Interviewer: The target is UPF0102 protein NMB2089, from Neisseriales: MRLNHKQGEAGEDAALAFLQSQGCTLLARNWHCAYGEIDLIVKNGGMILFVEVKYRKNRQFGGVAYSISPSKLLKLQRSVEYYLQQNRLTNVPCRLDAVLIEGSRPPEWIQNITG

The starting design is a 70-residue minibinder: QVTLAVIIPTPEGPRYAFVRPTGRDPSSYELVSPGLDDEEARARRELIRNSPEIRRKIERFIREWRRAQQ

In silico complex, binder last:
């Protein structure tokens, strides 16, 4: 199910607050480019995290491992490359993560969704 | 667990190679290319395999990144 814009903002707010409580600082949110968009971009120590926020109203994730379609990963990777290039960042440690929001339950942080 | 975004030369121009170190040796890493189809991923691996210059650049960045962690 695709989140509508208002539900996406609420889930995004919860994900950001969670990541900030874990020591991350915000670099950008709802970042758009010609290839797609990135929900949250945060810094965690010396690493840049590109974060996909997923909002679900049921326990779909409890029985199935998180996955992302190849076409979505392509768009995300190209958007990441655009961000790095636009900000003149070279040779940086980074990671693609997801944060799962399920109702009022605590956010679930999935690190390294590319592997 | 870290991925390093390294700029490498390709026939299409500079591109980011995303690599994940897998051991202590700087030559021990895997290419992480989630957005490439199978043919593109294979071509990227072949390019790296066939270019000592690109491999040396990737290894150098891995060494530098590790020093920065100490």
């Amino acid at each position: 199910m695709r989140l509508n814009h208002k539900q996406g903002e609420a889930g995004e707010d919860a994900a950001l607050a969670f990541l900030q409580s874990q020591g991350c600082t915000l670099l950008a949110r709802n970042w758009h480019c010609a290839y797609g968009e990135i929900d949250l971009i945060v810094k965690n120590g010396g690493m840049i995290l590109f974060v996909e926020v997923k909002y679900r109203k049921n326990r779909q994730f409890g029985g199935v491992a998180y996955s992302i379609s190849p076409s979505k990963l392509l768009k995300l990777q190209r958007s990441v490359e655009y961000y790095l290039q636009q900000n003149r960042l070279t040779n940086v440690p980074c990671r693609l993560d997801a944060v799962l929001i399920e109702g009022s339950r605590p956010p679930e942080w999935i690190q390294n969704i590319t592997g | 667990q870290v991925t390093l975004a390294v700029i490498i030369p390709t026939p299409e121009g500079p591109r980011y190679a995303f690599v994940r170190p897998t051991g202590r040796d700087p030559s021990s890493y895997e290419l992480v290319s989630p957005g490439l189809d199978d043919e593109e991923a294979r071509a990227r691996r072949e390019l790296i395999r066939n270019s000592p210059e690109i491999r040396r650049k990737i290894e150098r960045f891995i060494r530098e990144w590790r020093r920065a962690q100490q």

Designer: Every structure and binding outcome here comes from computation rather than measurement.

Interviewer: The first trial puts valine in place of the binder's Phe18 and aspartate in place of Glu40. Phe18 rests against the target's Gln77, Val80, Glu81, Leu84 and Cys94, while Glu40 only grazes target Arg78. Briefly, what happens to binding?

Designer: The pair is predicted to impair it, and no reliable bound arrangement emerges. Valine probably cannot cover the surface that the ring does, though the two swaps are not separated.

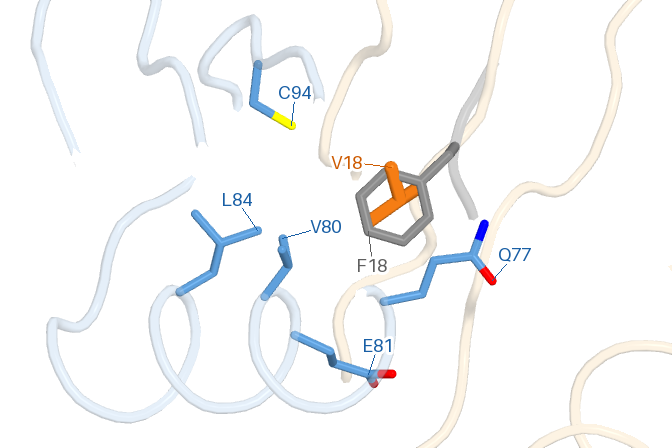
Valine in place of Phe18 near target Gln77, Val80, Glu81, Leu84 and Cys94, with the old side chain gray, the new one orange and target residues blue. These views use one predicted model apiece and draw its polar contacts as dashes; the description keeps to bonds found in a majority of the models.

Interviewer: Evaluate methionine in place of that same Phe18, with threonine in place of Ser33, a loop residue without steady target contact. Better binder, worse or equivalent?

Designer: A worse binder, as modelled, again without a dependable placement. Both variants lacking Phe18 fall behind, which suggests that its flat ring matters, although each carries a second swap.

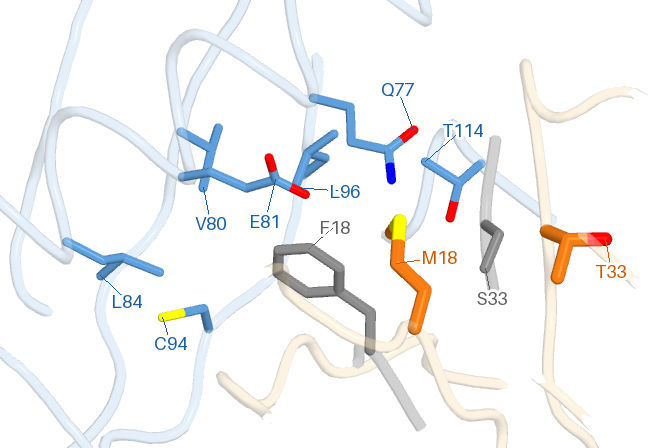
Methionine in place of Phe18 and threonine in place of Ser33, with target Val80, Leu84, Cys94 and Thr114.

Interviewer: Characterise valine in place of Thr3, in the binder's first strand, whose backbone hydrogen-bonds to that of target Cys94.

Designer: Unfavourable: predicted binding suffers, and the binder's position becomes uncertain. Valine could make the same backbone bond, so that contact doesn't explain the result. The threonine hydroxyl may matter.

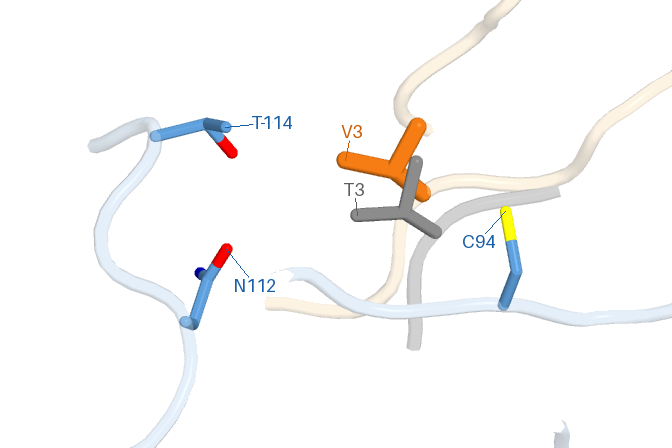
Valine in place of Thr3, with target Cys94, Asn112 and Thr114.

Interviewer: The binder's Ala5 pairs its backbone with the target's Asn91 and Val92. Is tryptophan in place of Ala5 worse than the template, our best design so far?

Designer: Yes, it is predicted to be worse, with no convincing docked structure. Such a large ring may keep the two backbones apart.

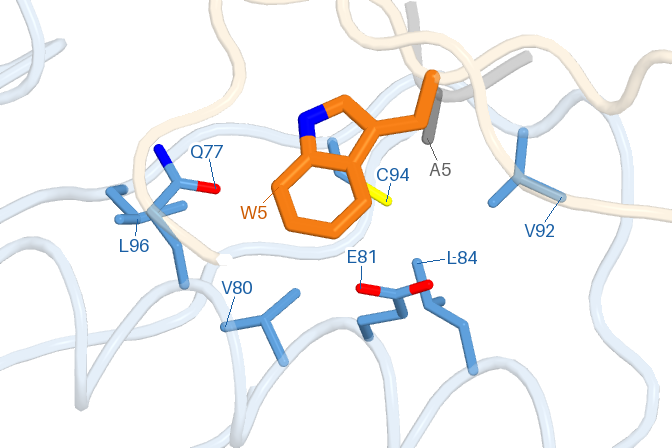
Tryptophan in place of Ala5, with target Val80, Leu84, Val92 and Cys94.

Interviewer: And valine in place of Ala5, at the same backbone pairing: what does that do to binding?

Designer: It impairs predicted binding and leaves the placement unresolved. Since even this modest enlargement is disfavoured, the position probably has room for only a very small side chain.

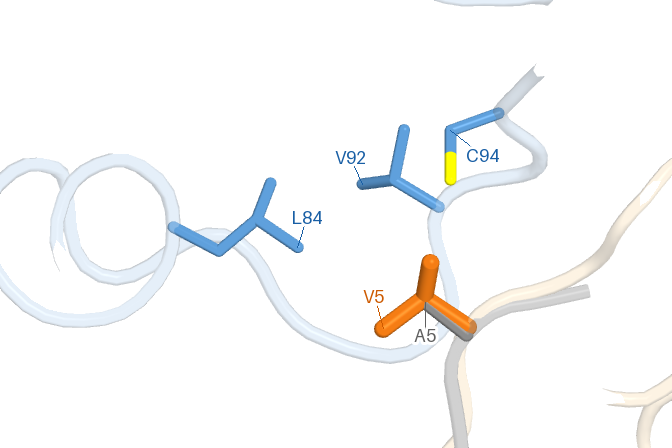
Valine in place of Ala5, with target Leu84, Val92 and Cys94.

Interviewer: Evaluate tryptophan in place of Tyr16 with leucine in place of Pro34. The tyrosine lies against target Glu81 and Leu84 and hydrogen-bonds to the Leu89 backbone. The proline touches target Leu73, Gln77 and Thr114.

Designer: A worse binder, by prediction. There is no trustworthy complex to inspect, and either swap could be responsible.

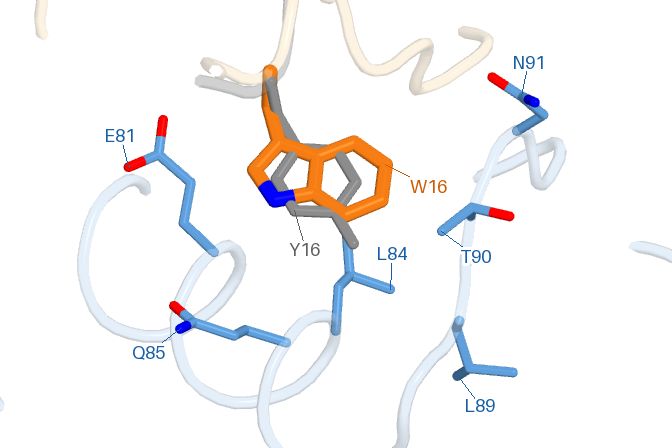
Tryptophan in place of Tyr16, with target Glu81, Leu84, Gln85 and Leu89.

Interviewer: Characterise arginine in place of Ile7, a first-strand residue that leans on target Thr90.

Designer: Strongly favourable: predicted binding improves greatly, and this becomes the template. Arg7 keeps the Thr90 contact and adds a backbone hydrogen bond to target Asn91. Elsewhere, the binder's Tyr16 settles against target Leu89 and Arg20 bonds to target Thr114, while Phe18 and Pro34 lose some packing. A long side chain with a polar tip may suit this polar edge better than a branched hydrocarbon.

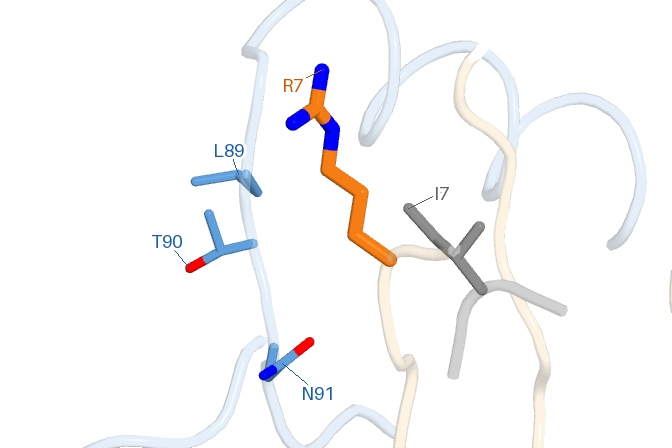
Arginine in place of Ile7, with target Leu89, Thr90 and Asn91.

Interviewer: The binder's Leu4 sits against target Pro93. Is tyrosine in place of Leu4 worse than the new template?

Designer: Yes, far worse in the prediction. Tyrosine still meets Pro93, but Thr3 loses its packing against target Cys94 and Arg20 its bond to target Thr114. The bigger ring may shift the paired strands.

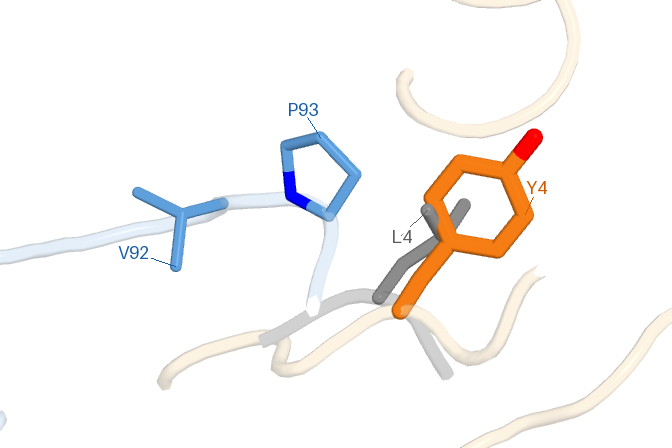
Tyrosine in place of Leu4, with target Val92 and Pro93.

Interviewer: Briefly, what about alanine in place of Arg20, which makes that hydrogen bond to target Thr114?

Designer: Essentially no effect on predicted binding, so the template keeps arginine. Alanine makes no steady contact, while Phe18 regains target Gln77. The hydrogen bond seems dispensable, perhaps because water can replace it.

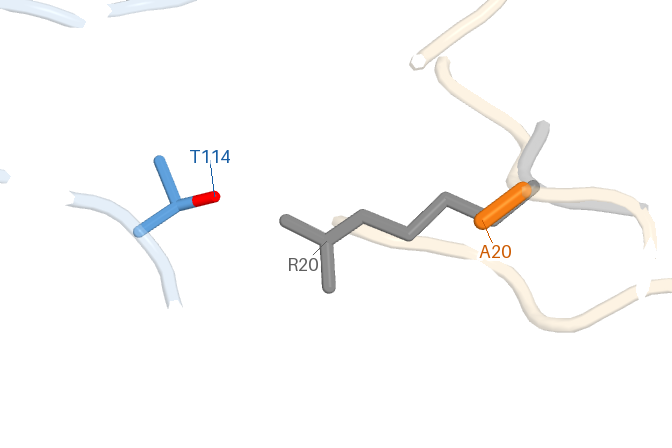
Alanine in place of Arg20, with target Thr114.

Interviewer: Evaluate arginine in place of Tyr16. The tyrosine now contacts target Leu84, Gln85 and Leu89, with hydrogen bonds involving backbone atoms to Glu81, Leu84 and Leu89.

Designer: A far worse binder, as computed. Arginine keeps those bonds and adds others to target Gln85 and the Thr90 backbone, but stops packing against Gln85 and Leu89. Extra hydrogen bonds apparently cannot make up for an aromatic face here.

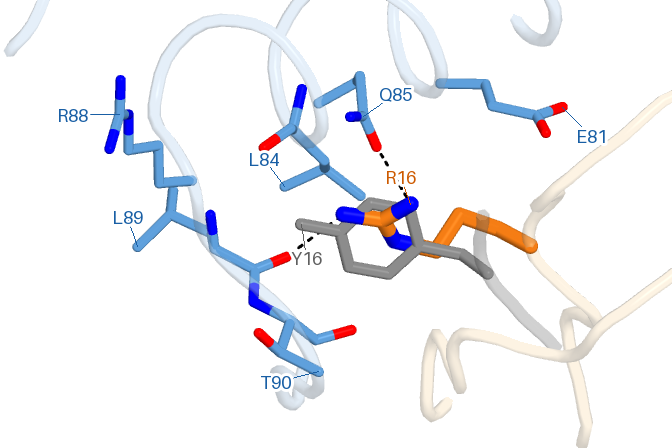
Arginine in place of Tyr16, with target Glu81, Leu84, Gln85, Leu89 and Thr90.

Interviewer: Characterise lysine in place of Pro34, a binder loop residue that now rests on target Gln77.

Designer: Favourable: modelled binding improves, and the swap joins the template. Lys34 lies against target Leu73 and Thr114, probably using its long hydrocarbon stem. The binder's Arg15 also gains a salt bridge to target Glu81, though it nears the like-charged Arg78, so some benefit may be indirect.

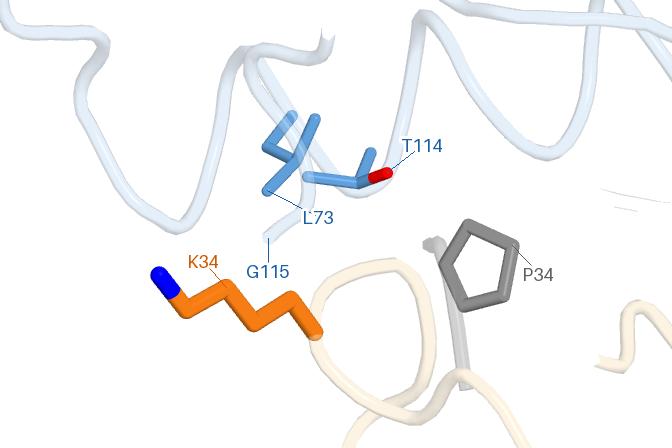
Lysine in place of Pro34, the old binder laid onto the new pose, with target Leu73, Thr114 and Gly115.

Interviewer: Take methionine in place of Pro14 and phenylalanine in place of Tyr16. The proline just brushes target Gln85. The tyrosine covers target Glu81, Leu84, Gln85 and Leu89, bonding to both leucine backbones. Is this variant worse?

Designer: No, it is predicted to be equivalent, and the template stands. Met14 makes a backbone hydrogen bond to target Gln85. Phe16 loses the tyrosine's bonds but keeps most of its packing, hinting that the ring is what counts.

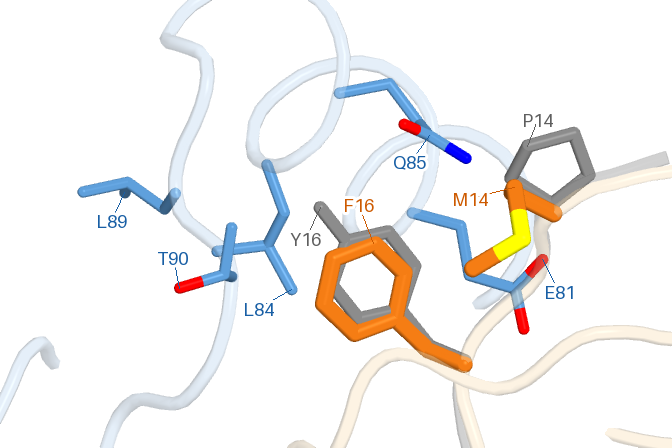
Phenylalanine in place of Tyr16 and methionine in place of Pro14, with target Glu81, Leu84, Gln85 and Thr90.

Interviewer: Phe61, in the binder's second helix, touches target Asn91 and Val92. What does alanine in place of Phe61 do?

Designer: It has no appreciable effect on computed binding and isn't adopted here. Alanine still reaches Asn91, and Ala5 regains backbone pairing with that target residue. However, Arg7 loses its pairing with target Thr90, and Val2 leaves target Met47. Gains and losses may cancel.

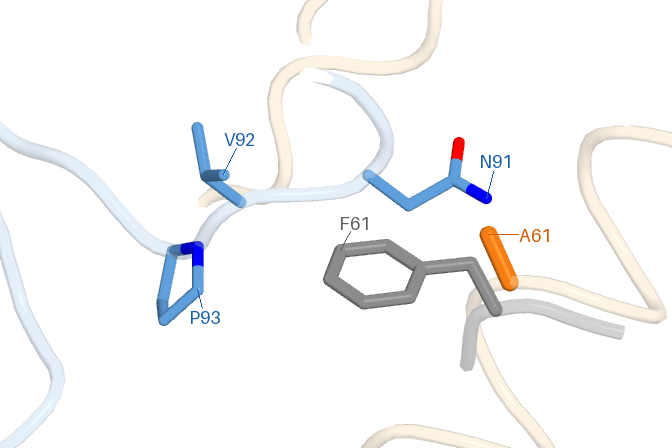
Alanine in place of Phe61, with target Asn91, Val92 and Pro93.

Interviewer: Evaluate phenylalanine in place of Tyr16 alone, where the tyrosine bonds to the backbones of target Leu84 and Leu89.

Designer: Equivalent, by prediction, so tyrosine stays. Those bonds disappear, but the ring still covers target Glu81, Leu84, Gln85 and Leu89, and reaches Thr90. Set beside the arginine result, this suggests that the position needs its ring much more than its hydroxyl.

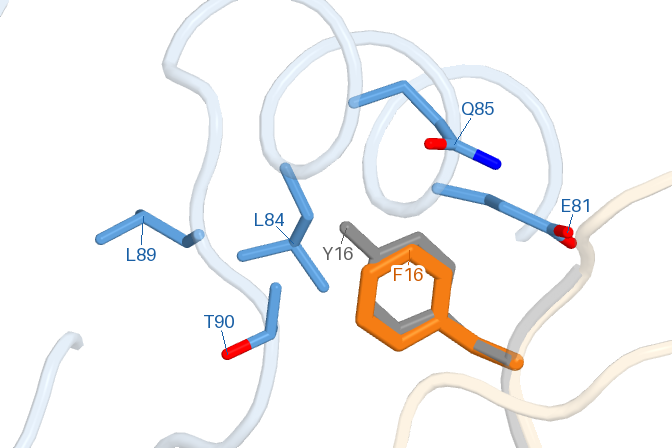
Phenylalanine in place of Tyr16, with target Glu81, Leu84, Gln85, Leu89 and Thr90.

Interviewer: Characterise methionine in place of Arg15 together with phenylalanine in place of that same Tyr16. Arg15 forms a salt bridge with target Glu81, close to target Arg78.

Designer: Unfavourable: binding is expected to suffer. Met15 only skims target Gln85, while Phe16 keeps the ring's packing. Since phenylalanine alone is neutral, losing Arg15 is the likely cause. The binder's Arg44 picks up a salt bridge to Glu81, apparently without compensating.

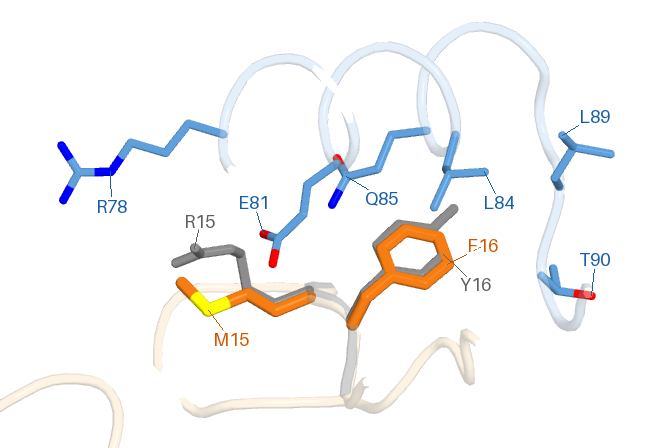
Phenylalanine in place of Tyr16 and methionine in place of Arg15, with target Arg78, Glu81, Leu84 and Gln85.

Interviewer: Consider threonine in place of Asp37, which hardly reaches target Leu74, plus alanine in place of Phe61, which touches target Asn91 and Val92. Is that worse than the template?

Designer: No, it is predicted to be better, and both swaps are carried forward. Thr37 rests against Leu74, Ala61 keeps its contact with Asn91, and the binder's Ala5 again pairs with Asn91. Because Ala61 alone is neutral, threonine probably supplies the gain, at least in this combination. Its methyl group should suit a leucine better than a charged carboxylate does.

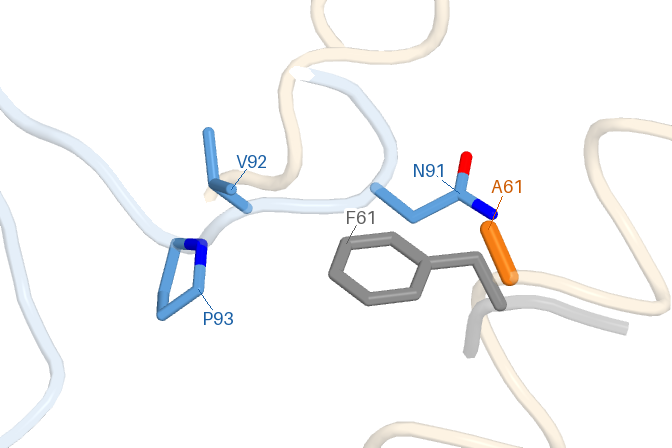
Alanine in place of Phe61, with target Asn91, Val92 and Pro93.

Interviewer: Briefly, asparagine in place of Arg15 and tryptophan in place of Phe18? The arginine bridges to target Glu81, and the phenylalanine contacts target Gln77, Val80, Glu81, Leu84 and Cys94.

Designer: They severely impair predicted binding. Trp18 keeps those contacts, reaches target Leu96 and hydrogen-bonds to Glu81, which Asn15 scarcely meets. The lost salt bridge, crowding by the larger ring, or both could be responsible.

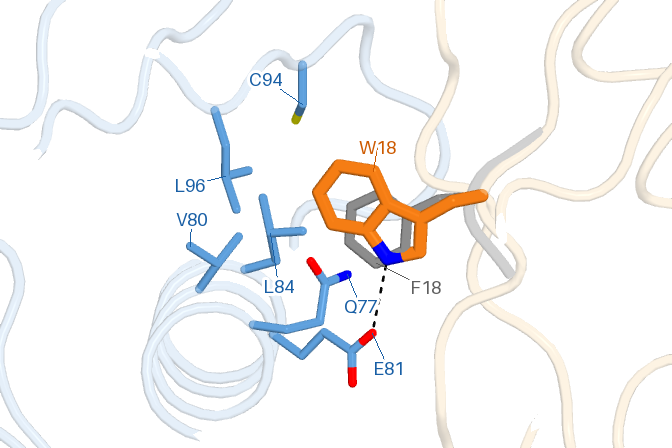
Tryptophan in place of Phe18, with target Gln77, Val80, Glu81, Leu84, Cys94 and Leu96.

Interviewer: Evaluate serine in place of Ala61, which sits against target Asn91.

Designer: A far worse binder, as modelled. The binder's Ser61 and Glu64 both hydrogen-bond to Asn91, but Ala5 loses its backbone pairing there. Arg7 also loses a bond to target Gln85 and rearranges against Thr90. The new polar partners may draw Asn91 away from the binder's strand.

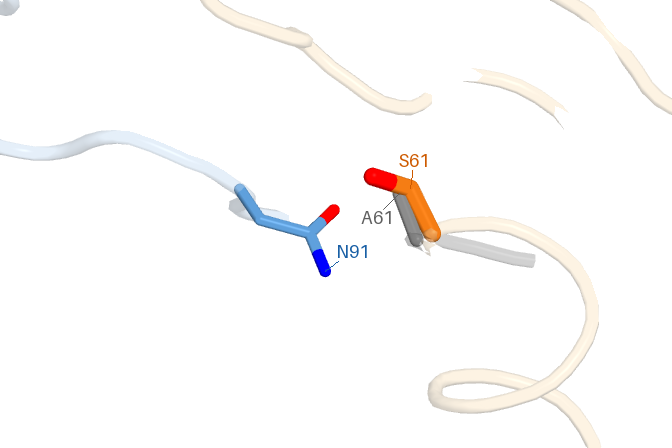
Serine in place of Ala61, with target Asn91.

Interviewer: Characterise leucine in place of Val6 with lysine in place of Glu40. The valine lightly touches target Thr90 and Asn91, and the glutamate forms a salt bridge with target Arg78.

Designer: Strongly unfavourable: predicted binding suffers greatly, and no reliable complex emerges. Lysine may repel Arg78, or leucine may disturb the first strand, but this trial cannot tell them apart.

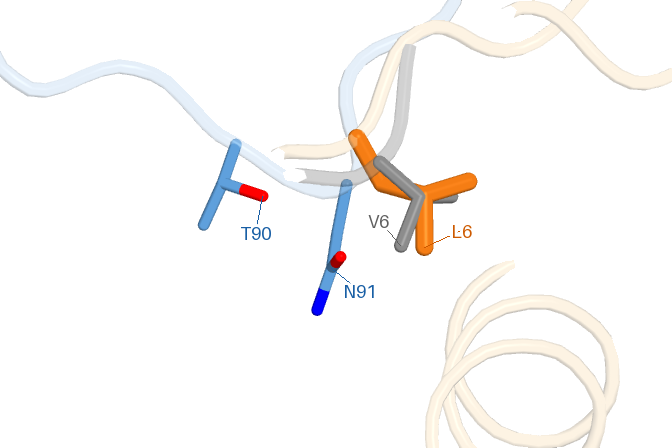
Leucine in place of Val6, the variant laid onto the earlier design's pose, with target Thr90 and Asn91.

Interviewer: Which design comes out best overall?

Designer: The one carrying Arg7, Lys34, Thr37 and Ala61. It is predicted to bind far better than the start, with a confidently modelled interface. Its sequence is: QVTLAVRIPTPEGPRYAFVRPTGRDPSSYELVSKGLTDEEARARRELIRNSPEIRRKIERAIREWRRAQQ

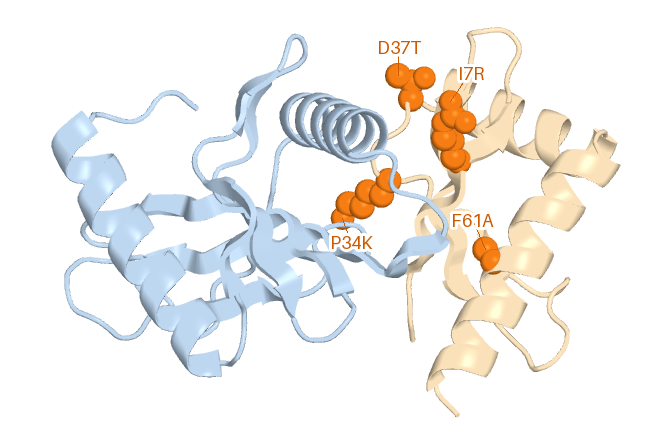
The whole final complex, target pale blue and binder pale orange, with side chains that differ from the start as orange spheres.

Interviewer: What does this target want from a binder?

Designer: The predictions favour a binder strand paired with the target's backbone at Asn91, Val92 and Cys94, with threonine at position 3, leucine at 4, a small alanine at 5 and arginine at 7. On the second strand, they favour tyrosine or phenylalanine at 16 and, less certainly, phenylalanine at 18, covering the target helix around Leu84, with Arg15 facing target Glu81. Binder loop residues Lys34 and Thr37 extend the contact to target Leu73 and Leu74. Position 20 tolerates alanine, and 61 accepts alanine or phenylalanine.

They disfavour extra bulk at binder positions 4 and 5, arginine at 16 and serine at 61. Replacing Arg15, Phe18 or Glu40 also looks risky, though that evidence comes from paired swaps. Added hydrogen bonds bring no predicted benefit here when ring packing or strand pairing is lost along the way.